Binder design against the bacterial stress response protein NhaX

Target sequence: MIQRILLATDGSETALKATRWAAELAKKYGAKVTVLHVVHIPAALAGSTVLPGGATDVAVVTRLMEQAAEGVLTITTPLLEEAQVEYNTRTEYGHTADTIVRVAEEEKADLIVMGSRGLTDASALLLGSVSHKVLHAVHDKPVLIVR

Starting binder, a 94-residue minibinder: MKLLLLVLFLFANDKELLKEAKKILKNLINSGGYSEEDFKLIANGLKIAIKADEKKGKSFAKIKIKEDDKDKEYVYKQISKYIDKKIEYLDSKQ

The predicted pose of the binder on its target:
Amino acid sequence: MIQRILLATDGSETALKATRWAAELAKKYGAKVTVLHVVHIPAALAGSTVLPGGATDVAVVTRLMEQAAEGVLTITTPLLEEAQVEYNTRTEYGHTADTIVRVAEEEKADLIVMGSRGLTDASALLLGSVSHKVLHAVHDKPVLIVR
Amino acid sequence: MKLLLLVLFLFANDKELLKEAKKILKNLINSGGYSEEDFKLIANGLKIAIKADEKKGKSFAKIKIKEDDKDKEYVYKQISKYIDKKIEYLDSKQ
């Protein structure tokens, strides 16, 4: 039934909880996990970062984003390794919810697992903006939202 | 979108990137240019960076920052200290 799980993570606490759930499900069903981290670069930031005192070029921003993505994966993948779960990682660029949906189709995921809130969502919210958008966009596969 | 850049400063593992990131952060703070949402993003980013460091057996700063912490100057000082400690570490490994 479940052979491929897409785990979407931004490294938030609910995303780490979601990782633990994905690991348990993958272990139970012998499923492979694709760990997806989506880097969202606003157009204004991608062109230059104009701050008091100067602009930051695209190469600097890109390298920082790559290193931030590495950090998210560094705290995430040990949870899958400890569970002895087969996994691969993907770092993608784009709008977060759209990218999650696109990658789920590309990977032929049977299940999407994600946290209920991301890094910028208020702690009082039931659902953050990304999880809300994913739930409204995905109709043909189950989505597990972890609180 | 300066808030995304602020988070990125915390994950730099290159001395020159860290220096540039610190300069950008200082200029943003001096201009008064970040919001409550920027602060939450930075604080959460710092927690992730510290946790990632711990998984690699490193500790550059011990900071307890809450999502609703309103002392922006304290958070800035902790981020700046974290960056300085990382630079010192990277210098010692060269």

All structures and binding effects here are predictions from modelled interfaces, not measurements.

1. How do F11H and A12R alter the way the binder recognises the target? Predicted recognition worsens. The mutations put more polar side chains at the end of the binder's first helix and in the adjoining loop. Neither the starting design nor this variant settles into a reliable position on the target, so contacts cannot explain the difference. The starting design remains the incumbent, the best so far.

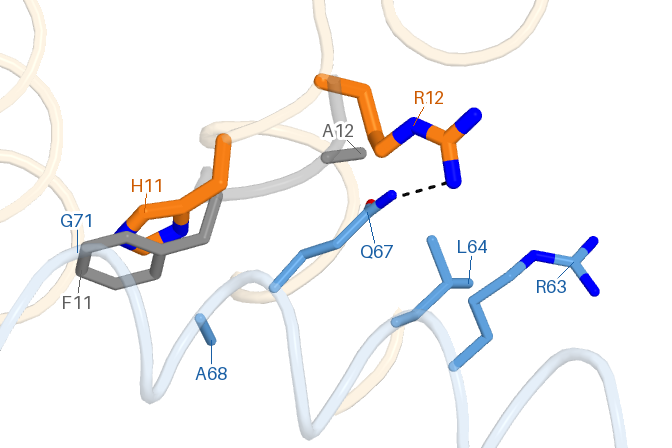
Binder mutations F11H and A12R with target Arg63, Leu64, Gln67 and Ala68; in all close-ups the old side chain is gray, the new one orange and the target's residues blue. The close-ups each come from a single predicted structure, whose polar contacts are dashed; the text counts only contacts that most of the models share.

2. Would you expect L17D to destabilise the binder–target complex? No, the complex is predicted to be stabilised. With Leu17 in its second helix, the binder has no dependable docking position. With Asp17 it has one, in which the new side chain forms a salt bridge with target Arg63 and rests against target Leu64. Pairing opposite charges plausibly helps to orient the binder. This variant becomes the incumbent.

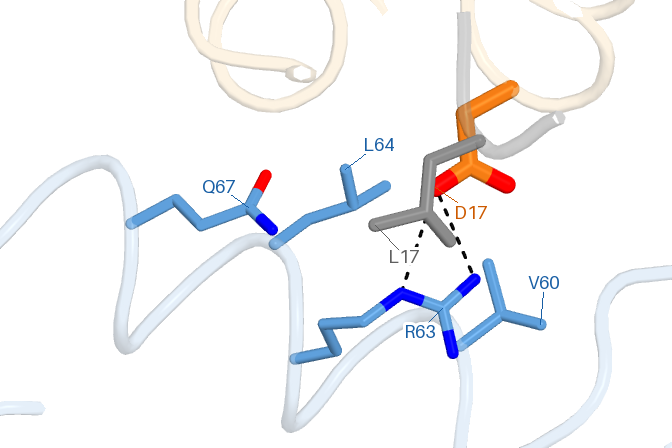
L17D with target Val60, Arg63, Leu64 and Gln67.

3. What consequence do E20P, L41K and N44K have for binding? Essentially none is predicted. In the binder's third helix, Lys41 leans on target Thr120, which Leu41 only grazes, and Lys44 trades a faint contact with target Leu119 for a hydrogen bond to target Ser123. Position 20, in the second helix, stays marginal. Meanwhile binder Lys40 loses its own bond to that serine, and binder Phe11 and Ala52 lose packing. Gains and losses may cancel, and the incumbent stays.

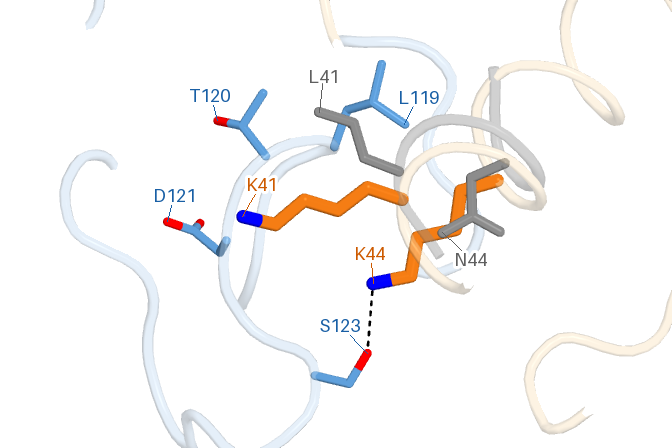
N44K and L41K with target Leu119, Thr120, Asp121 and Ser123.

4. Where does the K55I variant stand relative to the incumbent? It is ahead in predicted binding. Lys55, in the binder's third helix, lies against target Thr74 and Pro78; Ile55 keeps both and also reaches target Ile75. A branched hydrocarbon probably suits this largely nonpolar helical surface better than a charged side chain does. The gain comes even though binder Lys56 loses its salt bridge with target Glu70. K55I is carried forward.

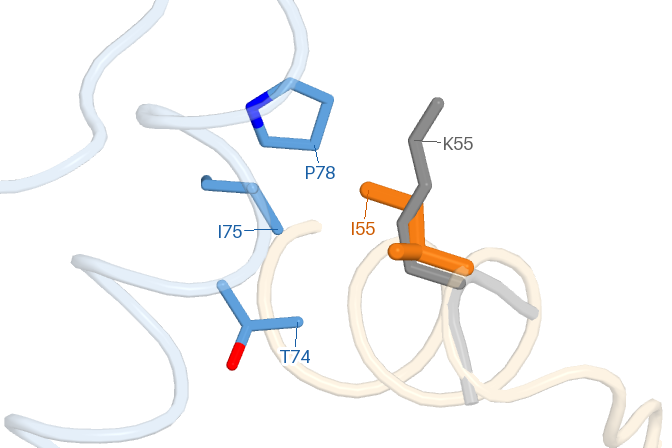
K55I with target Thr74, Ile75 and Pro78.

5. Is the L4F variant predicted to bind less well than the incumbent? No, comparable binding is expected. Leu4, in the binder's first helix, sits against target Pro42 and Leu45, and Phe4 meets the same partners. Binder Met1, however, slips away from target Ala44 and Leu45. The larger ring appears to add little here, and the incumbent is retained.

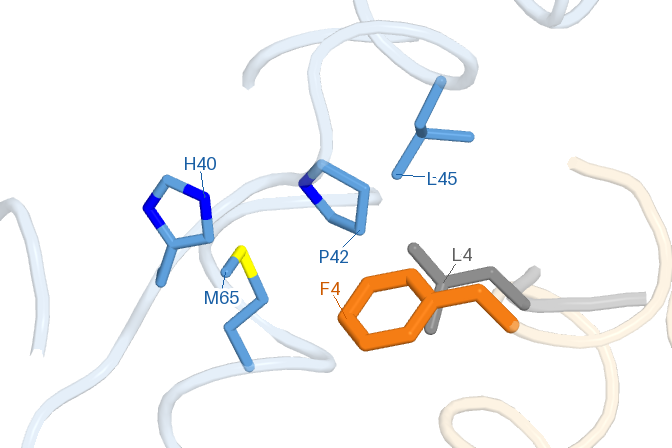
L4F with target His40, Pro42, Leu45 and Met65.

6. Is it true that I24A and I48V would leave binding unaffected? No, predicted binding drops. Position 24, in the binder's second helix, has no consistent target contact before or after. Ile48, in the third helix, nestles among target Gly11, Ile75 and Leu119, whereas the shorter Val48 no longer reaches the glycine. Poorer filling of that site is a likely cause, although the mutations are not separated. Binder Lys56 regains its salt bridge with target Glu70, but the variant is set aside.

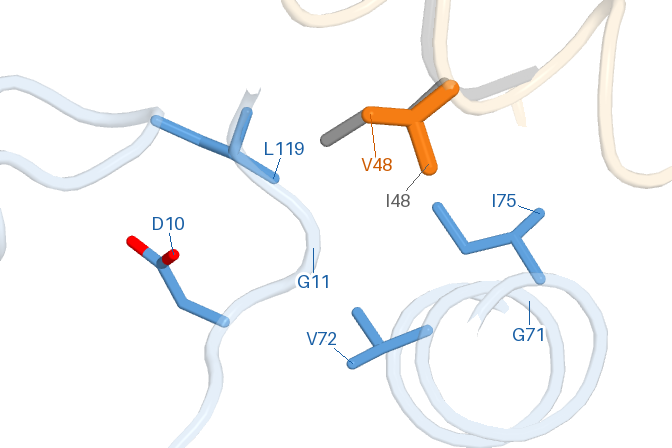
I48V with target Gly11, Val72, Ile75 and Leu119.

7. How do L4F and G45N together alter recognition of the target? Recognition is predicted to improve. This time binder Phe4 adds target Met65 to the Pro42 and Leu45 that leucine already touches. In the binder's third helix, Gly45 has no lasting contact, and Asn45 just brushes target Leu119. Since L4F alone makes no difference, the gain seems to need Asn45, either by itself or with the ring. Replacing a flexible glycine might steady the helix. Both mutations enter the incumbent.

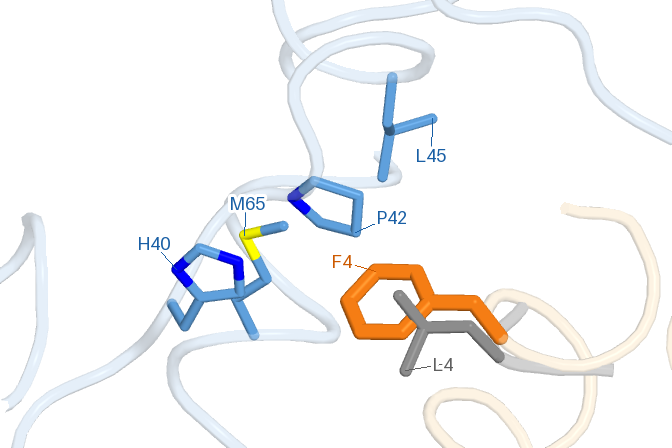
L4F with target His40, Pro42, Leu45 and Met65.

8. Would you expect L41E to destabilise the complex? No, predicted stability stays about the same. Leucine and glutamate at this position in the binder's third helix both lie against target Thr120, and binder Ala52 picks up a contact with target Gly71. The site seems indifferent to the added charge, perhaps because it is partly exposed to water. The incumbent is unchanged.

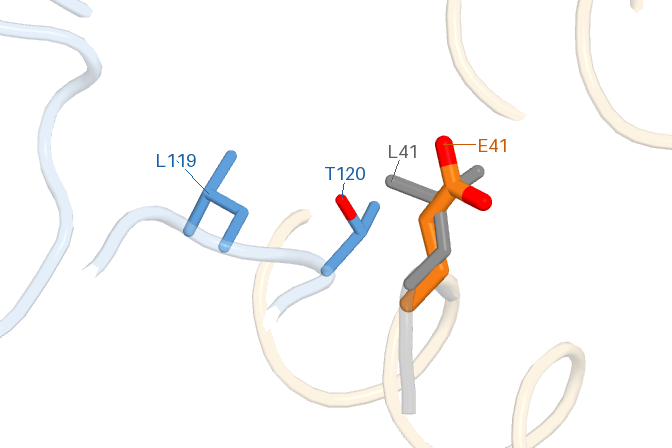
L41E with target Leu119 and Thr120.

9. What consequence do L41E, N44Q and I79V have for binding? Predicted binding becomes stronger. Binder Gln44 keeps the hydrogen bond that Asn44 makes to the backbone of target Leu119, and its longer side chain also packs against that residue. Binder Glu41 loosens its hold on target Thr120, while position 79, in the fourth helix, has no regular target contact either way. Further along the third helix, Lys47 gains a salt bridge with target Glu13, Ile48 reaches target Val72, and Ala52 meets target Gly71. With L41E neutral alone, Gln44 is a plausible contributor, but it is not isolated. All three mutations are kept.

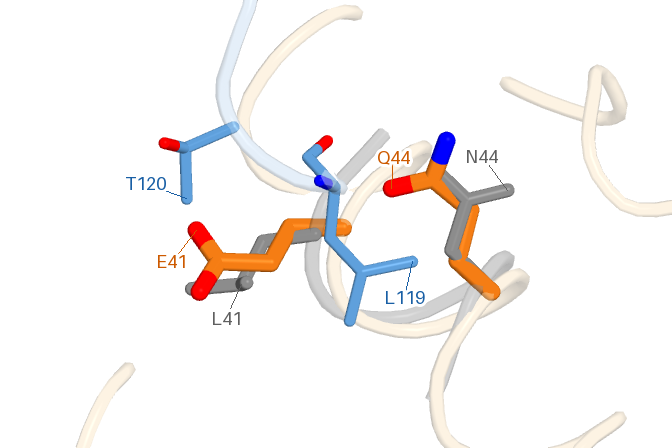
N44Q and L41E with target Leu119 and Thr120.

10. Where does the variant with K47R and I48H stand against the incumbent? It falls far behind in predicted binding. In the incumbent, binder Lys47 pairs with target Glu13, and binder Ile48 is surrounded by target Gly11, Val72, Ile75 and Leu119. The variant cannot be placed on the target with any confidence. Arginine preserves the positive charge, so suspicion falls on putting a polar histidine ring into a nonpolar pocket, though this pair cannot prove it. Neither mutation is taken up.

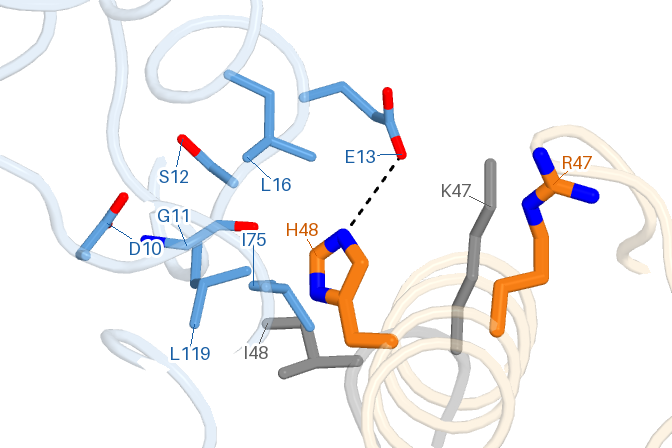
I48H and K47R with target Gly11, Glu13, Ile75 and Leu119.

11. Is the variant with F4L, K51I and E67D expected to bind less well than the incumbent? Yes, weaker binding is predicted. Binder Leu4 holds only target Pro42, giving up the ring's contacts with Leu45 and Met65. In the binder's third helix, Ile51 touches target Ile75 just as Lys51 does. In a binder loop, the shorter Asp67 loses Glu67's contact with target Ser12 and its hydrogen bond to the backbone of target Glu13, yet stays near that residue's negative charge. Binder Ile48 and Ala52 also shed contacts. Any of these losses may matter, and the incumbent stands.

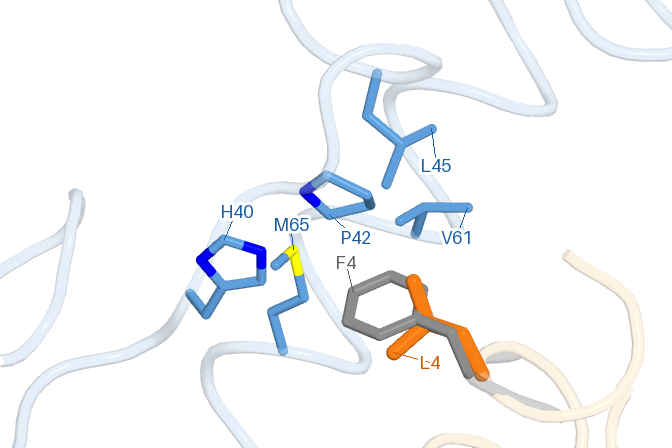
F4L with target Pro42, Leu45, Val61 and Met65.

12. Is it true that K47R and K51E would leave binding unaffected? No, predicted binding rises. Binder Arg47 retains the lysine's salt bridge with target Glu13, packs against that residue, and hydrogen-bonds to the backbone of target Gly11. Arginine's broad guanidinium group is well suited to serving several partners at once. Binder Glu51 looks less helpful, losing Lys51's contact with target Ile75 and bringing a like charge near target Glu13, and binder Glu67 loses its backbone hydrogen bond. The contacts point to Arg47, though the mutations are not tested singly. Both join the incumbent, which strengthens the case against histidine in variant 10.

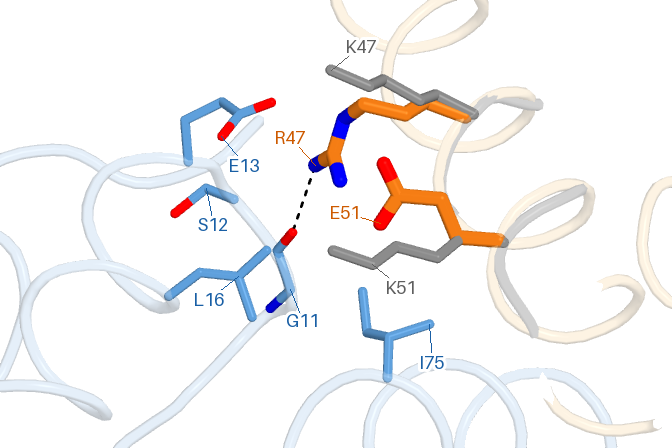
K47R and K51E with target Gly11, Ser12, Glu13 and Ile75.

13. How do F4R, E37Q and K56L alter recognition of the target? Predicted recognition worsens sharply. Binder Arg4 abandons the patch of target Pro42, Leu45 and Met65 and merely skims target Thr120. In the third helix, Gln37 turns a glancing contact into a hydrogen bond with the backbone of target Asp121, and Leu56 swaps the salt bridge with target Glu70 for packing against target Thr74. The salt bridges from binder Asp14 to target Arg63 and from binder Arg47 to target Glu13 also vanish. A charge at the nonpolar patch may unsettle the whole interface, but it cannot be blamed alone. The incumbent stays.

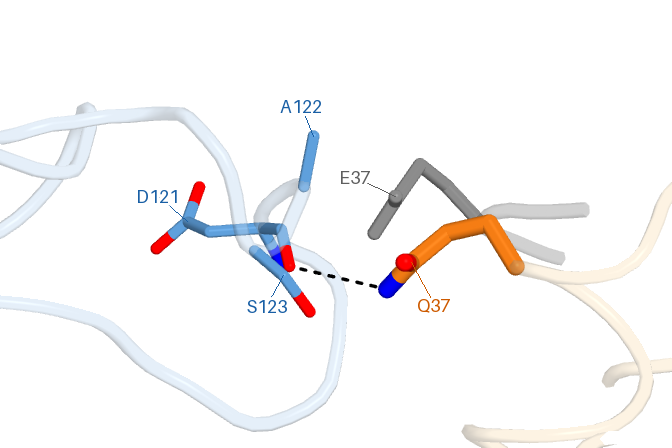
E37Q with target Asp121, Ala122 and Ser123.

14. Would you expect F4Y to destabilise the complex? No, its predicted stability hardly changes. Binder Tyr4 preserves the ring's packing against target Pro42, Leu45 and Met65, and its hydroxyl group allows a hydrogen bond to the backbone of target His40. Binder Lys56 gains contact with target Thr74, while binder Leu5 loses target Pro52. The new bond may only repay the cost of taking the hydroxyl out of water. The incumbent keeps Phe4.

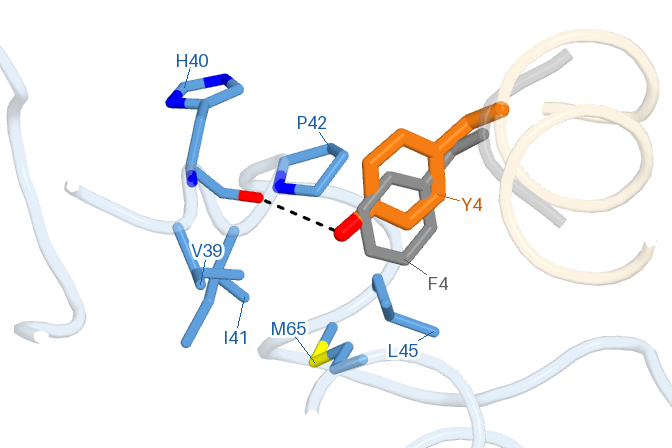
F4Y with target His40, Pro42, Leu45 and Met65.

15. What consequence does K56N have for binding? Binding is predicted to be about the same. Lys56, in the binder's third helix, forms a salt bridge with target Glu70, whereas Asn56 only lightly touches target Thr74. Binder Phe11 gains a backbone hydrogen bond to target Gln67, and binder Leu5 loses target Pro52. The salt bridge seems dispensable, in keeping with variants 4 and 6. The incumbent is retained.

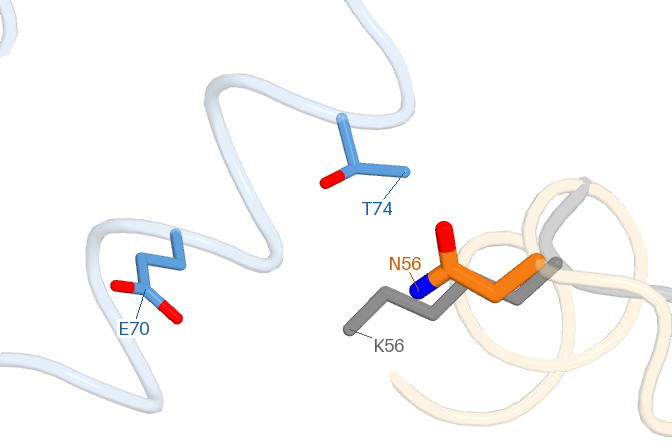
K56N with target Glu70 and Thr74.

16. Where does the variant with I48Y and K70S stand against the incumbent? It is far behind in predicted binding, and no reliable docked arrangement emerges. Lys70 lies in a binder loop with no persistent target contact, while binder Ile48 fills the pocket formed by target Gly11, Val72, Ile75 and Leu119. Tyrosine is probably too bulky and polar for that space, echoing the histidine variant, though an effect of Ser70 is not excluded. Both mutations are dropped.

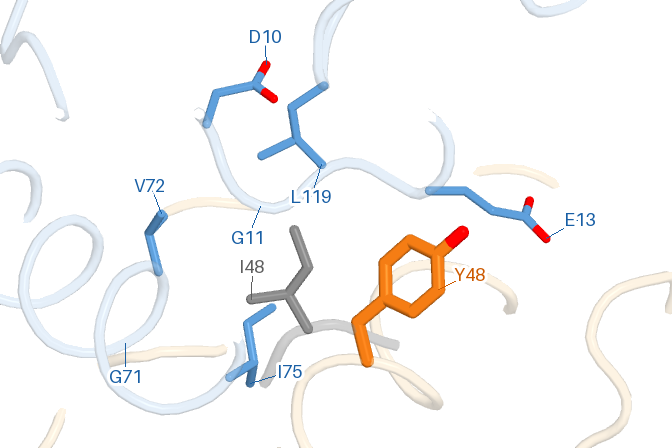
I48Y with target Gly11, Val72, Ile75 and Leu119.

17. Is the I24A variant predicted to bind less well than the incumbent? No, similar binding is expected. Binder Ile24 now rests against target Pro52, which Ala24 scarcely reaches. Binder Leu5 also loses that proline, and binder Lys56 gains target Thr74. The proline contacts appear to count for little. This makes I48V the likelier cause of the drop in variant 6, although the background has since changed. The incumbent stays.

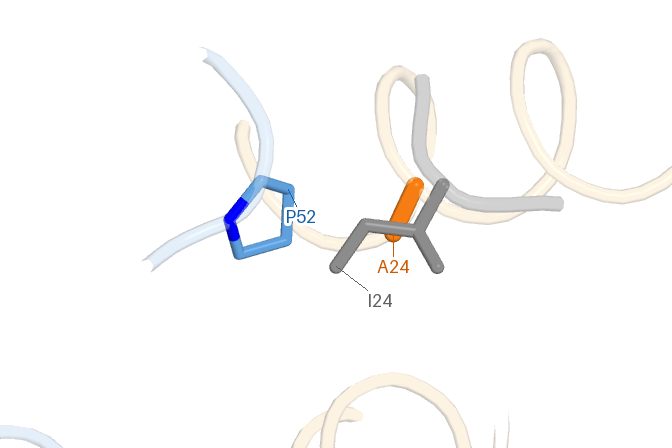
I24A with target Pro52.

The best design overall is variant 12, carrying L4F, L17D, L41E, N44Q, G45N, K47R, K51E, K55I and I79V. Its predicted binding is far better than that of the start, and its interface is modelled with confidence.

Final sequence: MKLFLLVLFLFANDKEDLKEAKKILKNLINSGGYSEEDFKEIAQNLRIAIEADEIKGKSFAKIKIKEDDKDKEYVYKQVSKYIDKKIEYLDSKQ

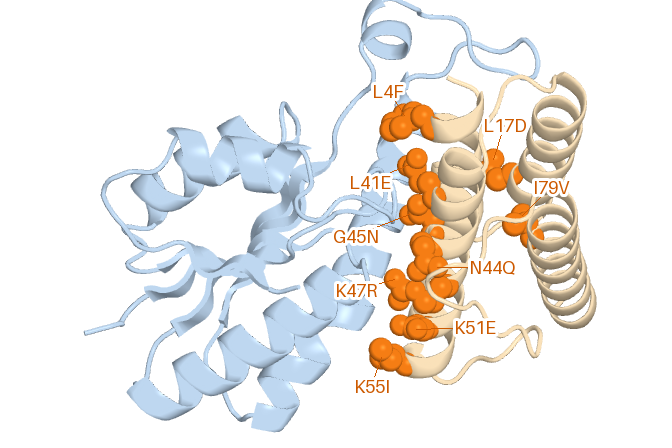
The whole final complex, with the target in pale blue, the binder in pale orange and the side chains that differ from the start as orange spheres.

The predictions favor a binder that covers the target's nonpolar surfaces with its first and third helices. Binder position 48 is best served by isoleucine, set among target Gly11, Val72, Ile75 and Leu119, and position 55 by isoleucine against target Thr74, Ile75 and Pro78. Between them, the small Ala52 lies against target Gly71 and Thr74. Position 4 suits phenylalanine or tyrosine over target Pro42, Leu45 and Met65, with binder Leu8, Phe9 and Phe11 extending the packing along the target helix from Leu64 to Gly71.

Around this core, the predictions favor complementary charges: binder Asp17, accompanied by Asp14, at target Arg63, and binder Arg47 at target Glu13. Binder Gln44 and Asn45 beside target Leu119 also belong to improved variants, though their separate contributions are uncertain. Binder positions 24, 41 and 56 appear tolerant. The choices to avoid, each inferred from variants with several mutations, are a shorter side chain or a polar ring at binder position 48 and a positive charge at binder position 4.